# A minibinder against an integron gene cassette protein

The target was a bacterial integron gene cassette protein, possibly a single domain of it. Its site comprised a stretch of strand with neighbouring helices and loops. All structures and binding outcomes here were predicted computationally, and none was measured in an assay.

Target sequence: MRHLGKLRHTMSPKQDRYVLRLAWYDEEQWQLLCALVPDRGELDDTYEQWQQSARQAVREIESSGRKVERVSVNVLAMSEWCRERRVPLTGSARAEYVAQLTHGPRSGGA

Starting binder, 67 residues: NLSPELKIKIAEARRMLEEKGRSYVFKNIDKFIEELKKKLGASDEEVKIIMKELFAKIDFALSIEEQ

Backbone model:
């Protein structure tokens, strides 16, 4: 592993505080997501296509010296969170759900 | 419910993304964030919203840890 101990990995202390998170779905959760979202046409056709795209994004971001937190998502928990907030389960809401997690999802049994 | 000013910043950021390409932006993500702040005057909160809107298709999120 290349060391990232150089002090020049970011531009400012505020940027060091950004946490980069990506929703991470296993196949069961991704299939459930596809069945529930109102924006299905925005999602990849297959889990494999999504997985390839997501892995590429992680590789590219980490090549910059940043770490990406892959946040395992329980889709039913996320759907409930959206329903309580009266927002549709769109990409914007899904990203907001992931962003507000601190130590991983608070799912009750996944 | 985005302000007109923020909508303008998102549109400009989308143009920047389109010019550079997603791969380049991800490989240079801290530089891209700095450009949003410098060129668009985006606050930390605006950067979070802009990045969420730009990358909504892959459920990418930015958050800020407590100081």
């Amino acid at each position: 592993m290349r060391h990232l101990g150089k002090l020049r990995h970011t531009m400012s202390p505020k940027q060091d505080r950004y946490v980069l998170r990506l929703a991470w779905y296993d196949e069961e959760q991704w299939q459930l997501l596809c069945a529930l979202v109102p924006d299905r046409g925005e999602l990849d056709d297959t889990y494999e296509q999504w997985q390839q795209s997501a892995r590429q994004a992680v590789r590219e971001i980490e090549s910059s010296g940043r770490k990406v937190e892959r946040v395992s998502v329980n889709v039913l928990a996320m759907s409930e969170w959206c329903r309580e907030r009266r927002v549709p389960l769109t990409g914007s809401a899904r990203a907001e759900y992931v962003a507000q997690l601190t130590h991983g999802p608070r799912s009750g049994g996944a | 419910n985005l302000s007109p000013e923020l909508k303008i910043k998102i549109a400009e950021a989308r143009r920047m993304l389109e010019e550079k390409g997603r791969s380049y932006v991800f490989k240079n993500i801290d530089k891209f964030i700095e450009e949003l702040k410098k060129k668009l005057g985006a606050s930390d909160e605006e950067v979070k919203i802009i990045m969420k809107e730009l990358f909504a298709k892959i459920d990418f999120a930015l958050s800020i840890e407590e100081q």

A script edited the binder, always working from the best design so far, called the parent. Initially, the binder's helices 2 to 4 met the target's surface, and a loop led into a strand that paired with the target's strand.

## The helices and the loop

The first design combined p.Arg22Asp, p.Ile29Asp and p.Phe60Ile. With these included, the binder was predicted to fall far short of the parent. No reliable complex emerged. Binder Ile29 and Phe60 had both rested against target Leu20 and Ile61, so placing a charge at 29, on this nonpolar patch, was one plausible cause.

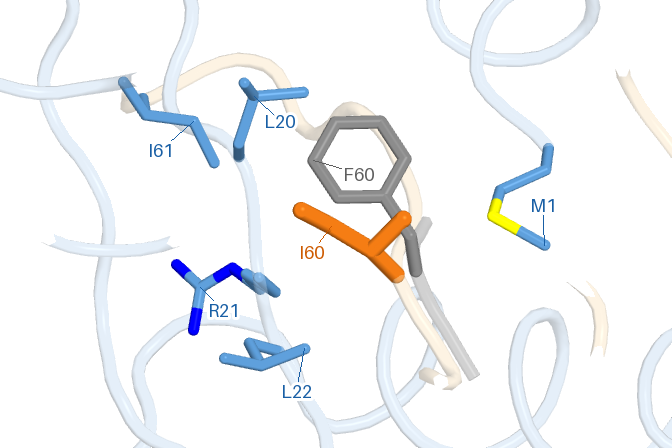
The p.Phe60Ile edit near target Leu20, Leu22 and Ile61, with the old side chain gray, the new one orange and target residues blue. Each close-up shows one of several predicted models, with close polar atoms joined by dashes; a bond that most other predictions lack is treated as absent in the text.

Next came p.Ser23Asn, p.Phe26Tyr and p.Glu53Tyr. Of parent and variant, the better predicted binder was the parent. Binder Asn23 hydrogen-bonded to target Gln56, whereas serine had engaged Glu60. Binder Tyr26 still covered target Ala57, Glu60 and Ile61, while Tyr53 found no lasting partner. The changed hydrogen bond may have mattered, but no edit was tested alone.

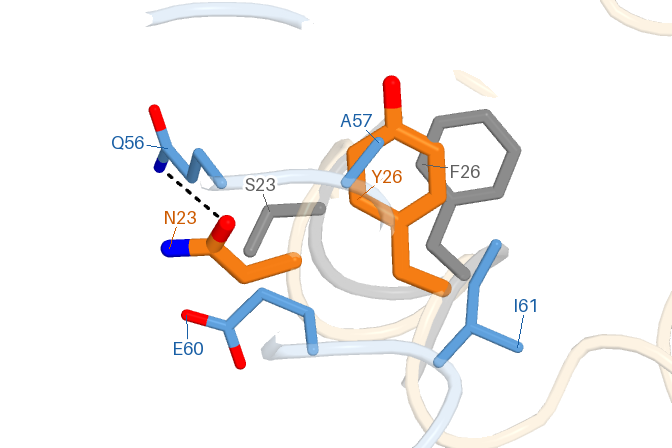
The p.Phe26Tyr and p.Ser23Asn edits beside target Gln56, Ala57, Glu60 and Ile61.

For p.Asp44Glu, p.Phe60Leu and p.Glu66Pro, there was reason to expect stronger binding, and this design became the parent. Binder Glu44 kept the hydrogen bond to target Tyr18, and Pro66 grazed target Arg17 and Tyr18. Binder Leu60 lay against target Leu22 and Ala54, away from Leu20 and Ile61.

The strand pairing had slipped by two residues: binder Ala61 replaced Asp59 opposite target Ala23, and binder Ser63, Glu65 and Gln67 now paired with target Arg21, Val19 and Arg17. Because strand side chains alternate faces, such a slip keeps each on the same face but changes its neighbours.

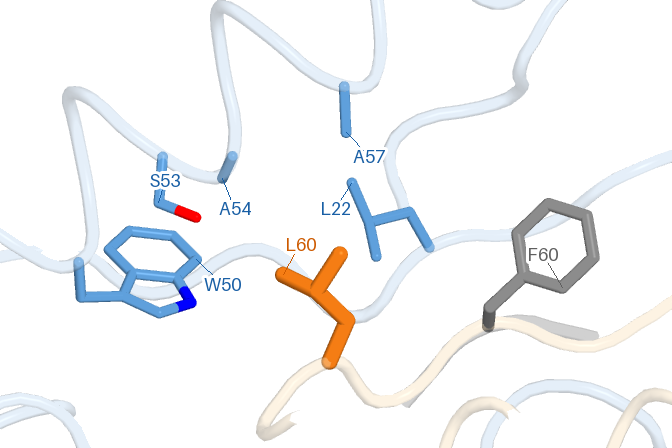
The p.Phe60Leu edit near target Leu22, Trp50 and Ala54, with the old binder laid onto the new pose.

## The strand and its flanking contacts

The variant with p.Ala61Pro, p.Leu62Ala, p.Ser63Asn and p.Gln67Pro showed far poorer predicted binding. Binder Ala62 only brushed target Leu22, where leucine had packed. Binder Pro67 lost the backbone bond to target Arg17, although Pro61 kept one to Ala23. Binder Asn63 added a hydrogen bond to target Thr102, but Lys52 lost its salt bridge to target Glu96. Thinner packing and incomplete pairing probably outweighed the gain.

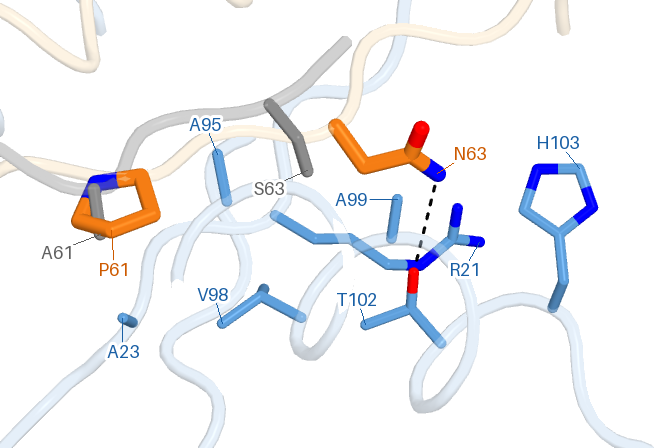
The p.Ala61Pro and p.Ser63Asn edits near target Arg21, Ala23, Ala95 and Thr102.

With p.Phe26Leu, p.Lys52Arg, p.Ile64Pro and p.Pro66Glu, the model suggested less avid binding. Binder Leu26 kept phenylalanine's partners, but Arg52 lacked the salt bridge to target Glu96, and Glu66 made no stable contact. Binder Pro64 gave up the packing against target Tyr18 and Leu20. Proline has no backbone NH and fits poorly within strands, making it a likely contributor.

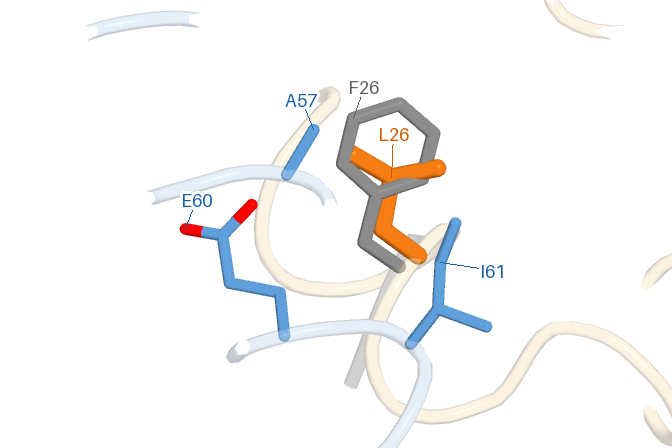
The p.Phe26Leu edit beside target Ala57, Glu60 and Ile61.

Carrying p.Phe26Gln, p.Glu44Pro and p.Glu53Met, the binder was expected to underperform the parent badly. Binder Gln26 gained a hydrogen bond to target Glu60, but put a polar amide against Ala57 and Ile61. Binder Pro44 and Met53 could not reproduce the glutamates' hydrogen bonds to target Tyr18 and Ser92. Binder Arg22, Lys37 and Lys52 also lost polar contacts, suggesting widespread loosening.

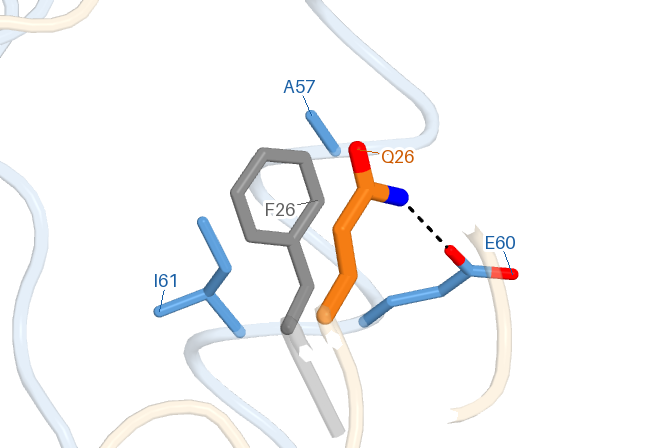
The p.Phe26Gln edit beside target Ala57, Glu60 and Ile61.

Between the parent and a design with p.Ala61Arg, p.Glu65Asn and p.Pro66Phe, the prediction favored the parent. The pose shifted: binder Arg61 left target Arg94 and Ala95 for a salt bridge with Asp44, and binder Phe66 settled on target Tyr18 and Leu20. Binder positions 61 and 65 lost their backbone bonds to target Ala23 and Val19, which the new side-chain contacts apparently did not repay.

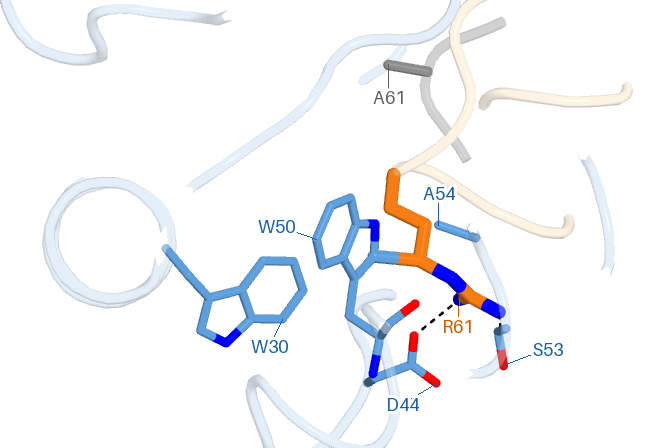
The p.Ala61Arg edit near target Asp44, Trp50 and Ser53, with the old binder laid onto the new pose.

The set p.Glu44Asp, p.Val47Ile, p.Ala61Leu and p.Leu62Ile was expected to weaken binding. Binder Asp44 kept the bond to target Tyr18 and gained a salt bridge to Arg17, while Ile47 still only skimmed Tyr18. However, binder Leu61 paired with target Arg21 and Ile62 faced target Tyr18 and Leu20, as in the starting alignment. Binder Lys52 also lost its salt bridge. A larger residue at 61 may have disfavored the parent's strand register.

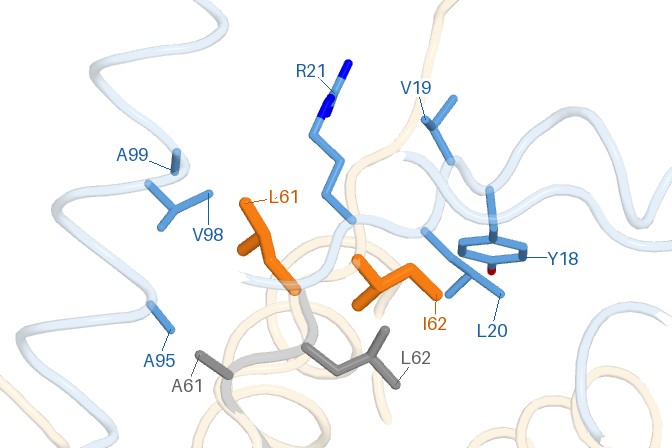
The p.Ala61Leu and p.Leu62Ile edits near target Tyr18, Leu20 and Arg21, with the old binder laid onto the new pose.

## The loop and the helical face

A variant with p.Arg22Thr, p.Glu34Trp and p.Asp59Arg showed poorer computed binding. Binder Thr22 lost the hydrogen bond to target Ser53, and Trp34 lost the contact with target Met11. Binder Asp59 had sat beside target Asp44, a like charge. Arginine moved to target Ala23 and Trp30 but approached Arg94, perhaps trading one repulsion for another.

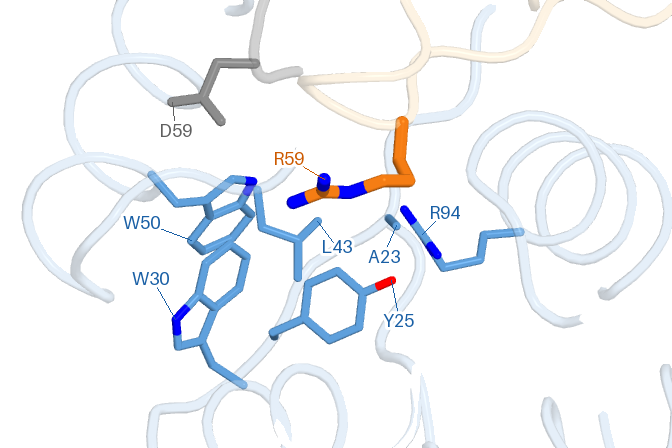
The p.Asp59Arg edit near target Ala23, Trp30 and Arg94, with the old binder laid onto the new pose.

With p.Ile29Val and p.Pro66Ile, the binder was predicted to hold the target less tightly. Binder Ile29 had packed against target Ile61 and Arg66, whereas valine only grazed Leu20 and Arg66. Binder Ile66 lost proline's light touch on the target strand. Either loss could have contributed in this parent.

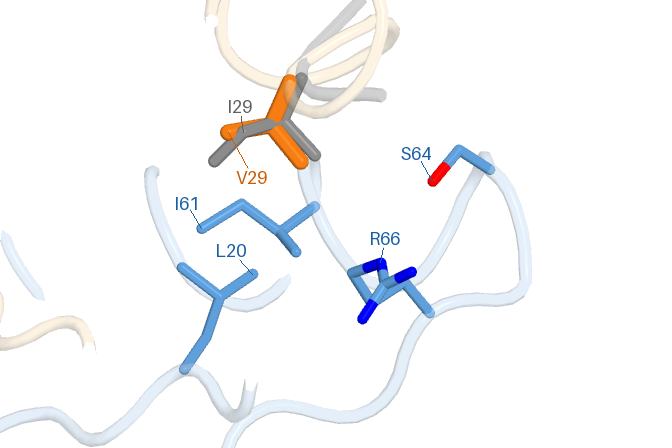
The p.Ile29Val edit near target Leu20, Ile61 and Arg66.

Once p.Lys27Arg and p.Asp59Lys were included, the binder was predicted to outbind the parent, and both were carried forward. Binder Arg27 stayed against target Glu60 and added a hydrogen bond to target Ser63, while binder Arg22 gained one to the backbone of target Ser53. Binder Lys59 lay along target Glu42, Leu43 and Asp44. Unlike Arg59, it remained at this acidic patch, where replacing aspartate plausibly relieved repulsion.

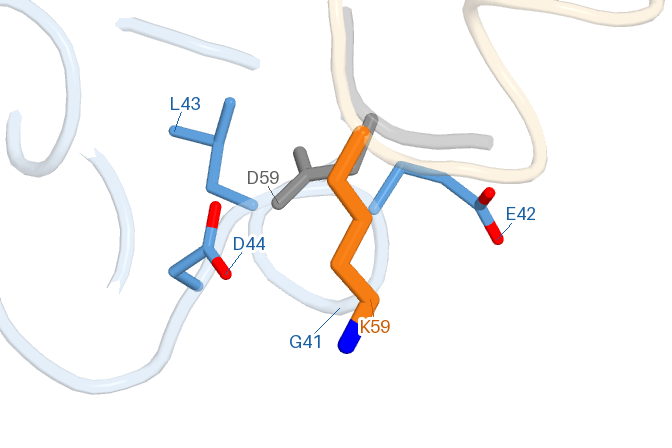
The p.Asp59Lys edit beside target Glu42, Leu43 and Asp44.

## The nonpolar patch

Of the new parent and a design with p.Lys52Met, p.Ile64Leu and p.Glu65Gln, the parent was by far the better predicted binder. Binder Met52 lay against target Ala95 and Glu96 without a positive charge. Binder Leu64 kept its partners, and Gln65 added a hydrogen bond to the backbone of target Ala99. Binder Ile29 and Pro66 lost packing against target Ile61 and Tyr18, respectively. These modest changes did not readily explain so large a drop.

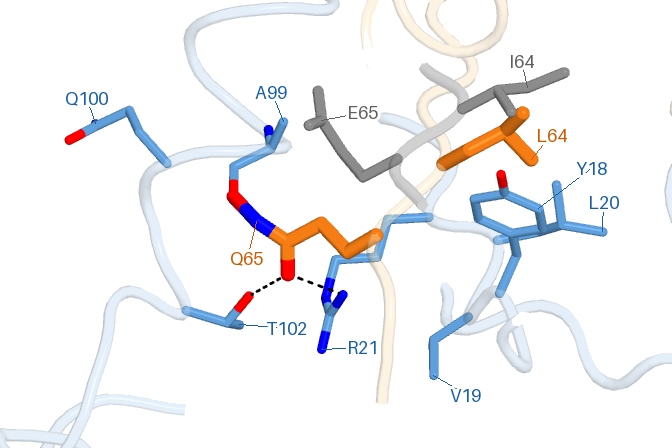
The p.Glu65Gln and p.Ile64Leu edits near target Tyr18, Val19, Leu20 and Ala99.

Together, p.Phe26Leu, p.Ile29Val, p.Leu62Ile and p.Ile64Val were expected to strengthen binding, and this design became the parent. Binder Leu26 and Val64 kept their partners, Val29 moved from target Ile61 to Leu20, and Ile62 covered target Leu20 as well as Leu22. Binder Glu44 gained a salt bridge to target Arg17.

Isoleucine and valine branch at the beta carbon and favor strands, which may have helped at 62 and 64. Three of these edits had appeared in designs predicted to be weaker, so their value evidently could not be read from a single combination.

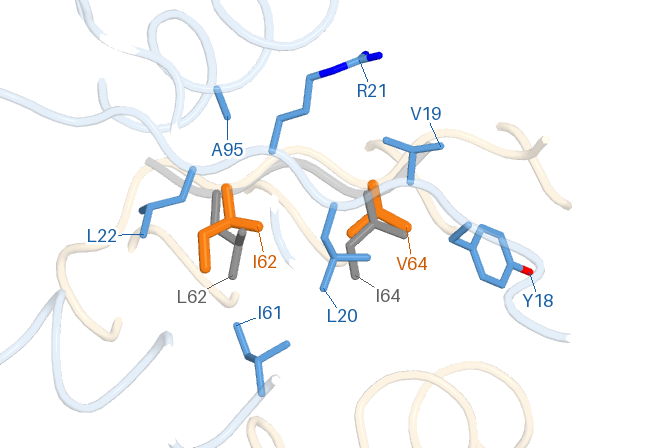
The p.Leu62Ile and p.Ile64Val edits near target Tyr18, Leu20 and Leu22.

## The polar rim

The variant with p.Leu26Met, p.Arg27Tyr, p.Ile33Val and p.Glu53Thr showed much poorer predicted binding. It could not be placed on the target with confidence. In the parent, binder Arg27 had formed a salt bridge with target Glu60, which tyrosine could not supply. Binder Ile33 and Glu53 had reached target Tyr18 and Ser92, so shortening them may also have hurt.

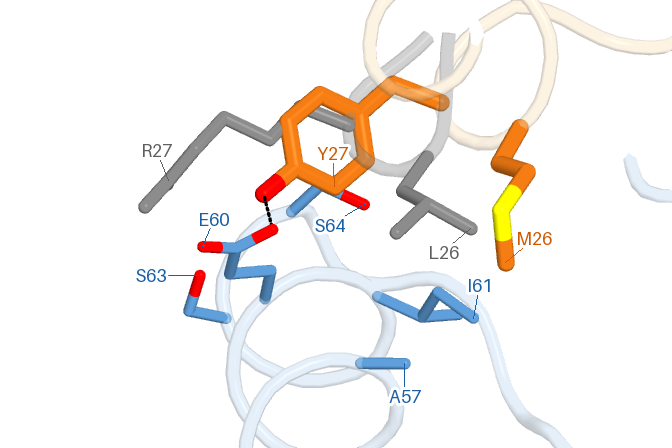
The p.Arg27Tyr and p.Leu26Met edits near target Ala57, Glu60, Ile61 and Ser63.

With p.Arg22Tyr and p.Glu34Asn, the model pointed to far less avid binding. Neither new residue held a lasting contact. Binder Arg22 had hydrogen-bonded to the side chain and backbone of target Ser53, and Glu34 had formed a salt bridge with target Arg17. Binder Arg27 also lost its bridge to target Glu60, so both sides of the site probably loosened.

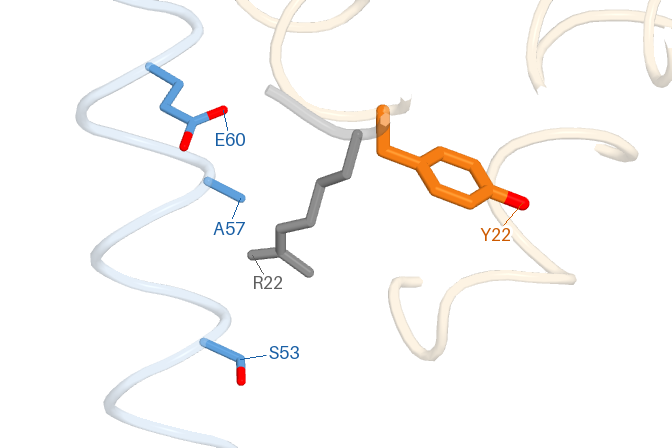
The p.Arg22Tyr edit near target Ser53, Ala57 and Glu60.

With p.Ile33Asn and p.Glu44Arg in place, the binder was expected to trail the parent. Both new residues made only glancing contact with target Tyr18, where their predecessors had packed. Position 44 lost its hydrogen bond to that tyrosine, and binder positions 34 and 44 lost their salt bridges to target Arg17. A positive side chain probably suited this basic neighbour poorly.

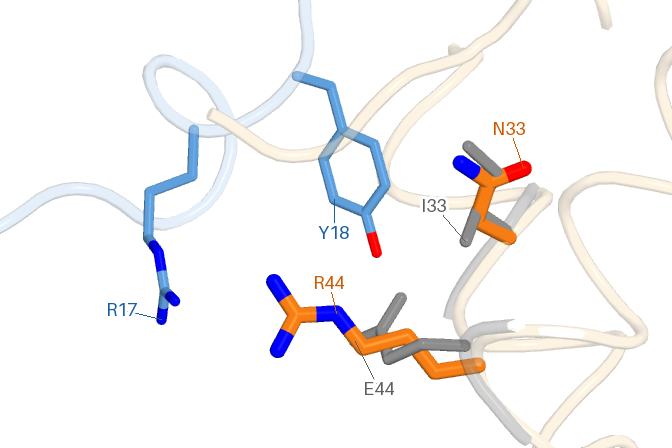
The p.Ile33Asn and p.Glu44Arg edits beside target Arg17 and Tyr18.

Between the parent and a design with p.Arg22Leu and p.Glu44Asp, the prediction strongly favored the parent. Binder Leu22 could not hydrogen-bond to target Ser53. Binder Asp44 kept its bond to target Tyr18 but lost the packing there and the bridge to Arg17. Aspartate had reached Arg17 in an earlier design, so length alone was an incomplete explanation. Binder Arg27 again lost its salt bridge, and Ile62 withdrew from target Leu20.

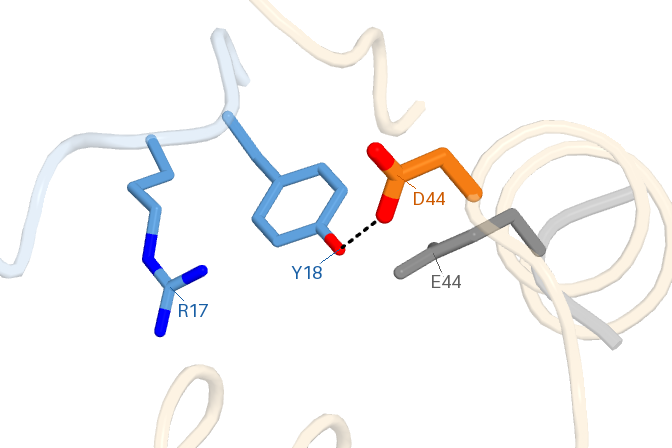
The p.Glu44Asp edit beside target Arg17 and Tyr18.

## What the target wants from a binder

The best design carried p.Phe26Leu, p.Lys27Arg, p.Ile29Val, p.Asp44Glu, p.Asp59Lys, p.Phe60Leu, p.Leu62Ile, p.Ile64Val and p.Glu66Pro. It was predicted to bind far better than the start, with a confidently modelled interface.

Final binder: NLSPELKIKIAEARRMLEEKGRSYVLRNVDKFIEELKKKLGASEEEVKIIMKELFAKIKLAISVEPQ

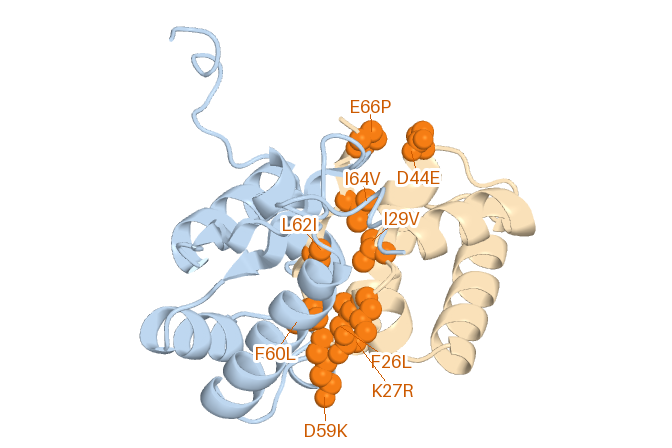
The final complex, with the target pale blue, the binder pale orange and side chains differing from the start as orange spheres.

The predictions favored a strand pairing binder positions 61, 63, 65 and 67 with target Ala23, Arg21, Val19 and Arg17, with a small alanine at 61. They favored aliphatic side chains at binder 26, 29, 33, 60, 62 and 64, covering target Tyr18, Leu20, Leu22, Ala54, Ala57 and Ile61.

Around this core, they favored binder Arg22 at target Ser53, Ser23 and Arg27 at target Glu60, and Glu53 at target Ser92. Charge complementarity placed binder Glu34 and Glu44 by target Arg17, Lys52 by target Glu96, and Lys59 by target Glu42 and Asp44.

The predictions disfavored designs that replaced binder Arg22, enlarged Ala61, put polar residues at 26, 29 or 33, or removed the acid at 44. Proline was accommodated at 66, but appeared only in weaker predicted designs at 61, 64 and 67. Since edits always came in groups, each single-position preference remained an inference.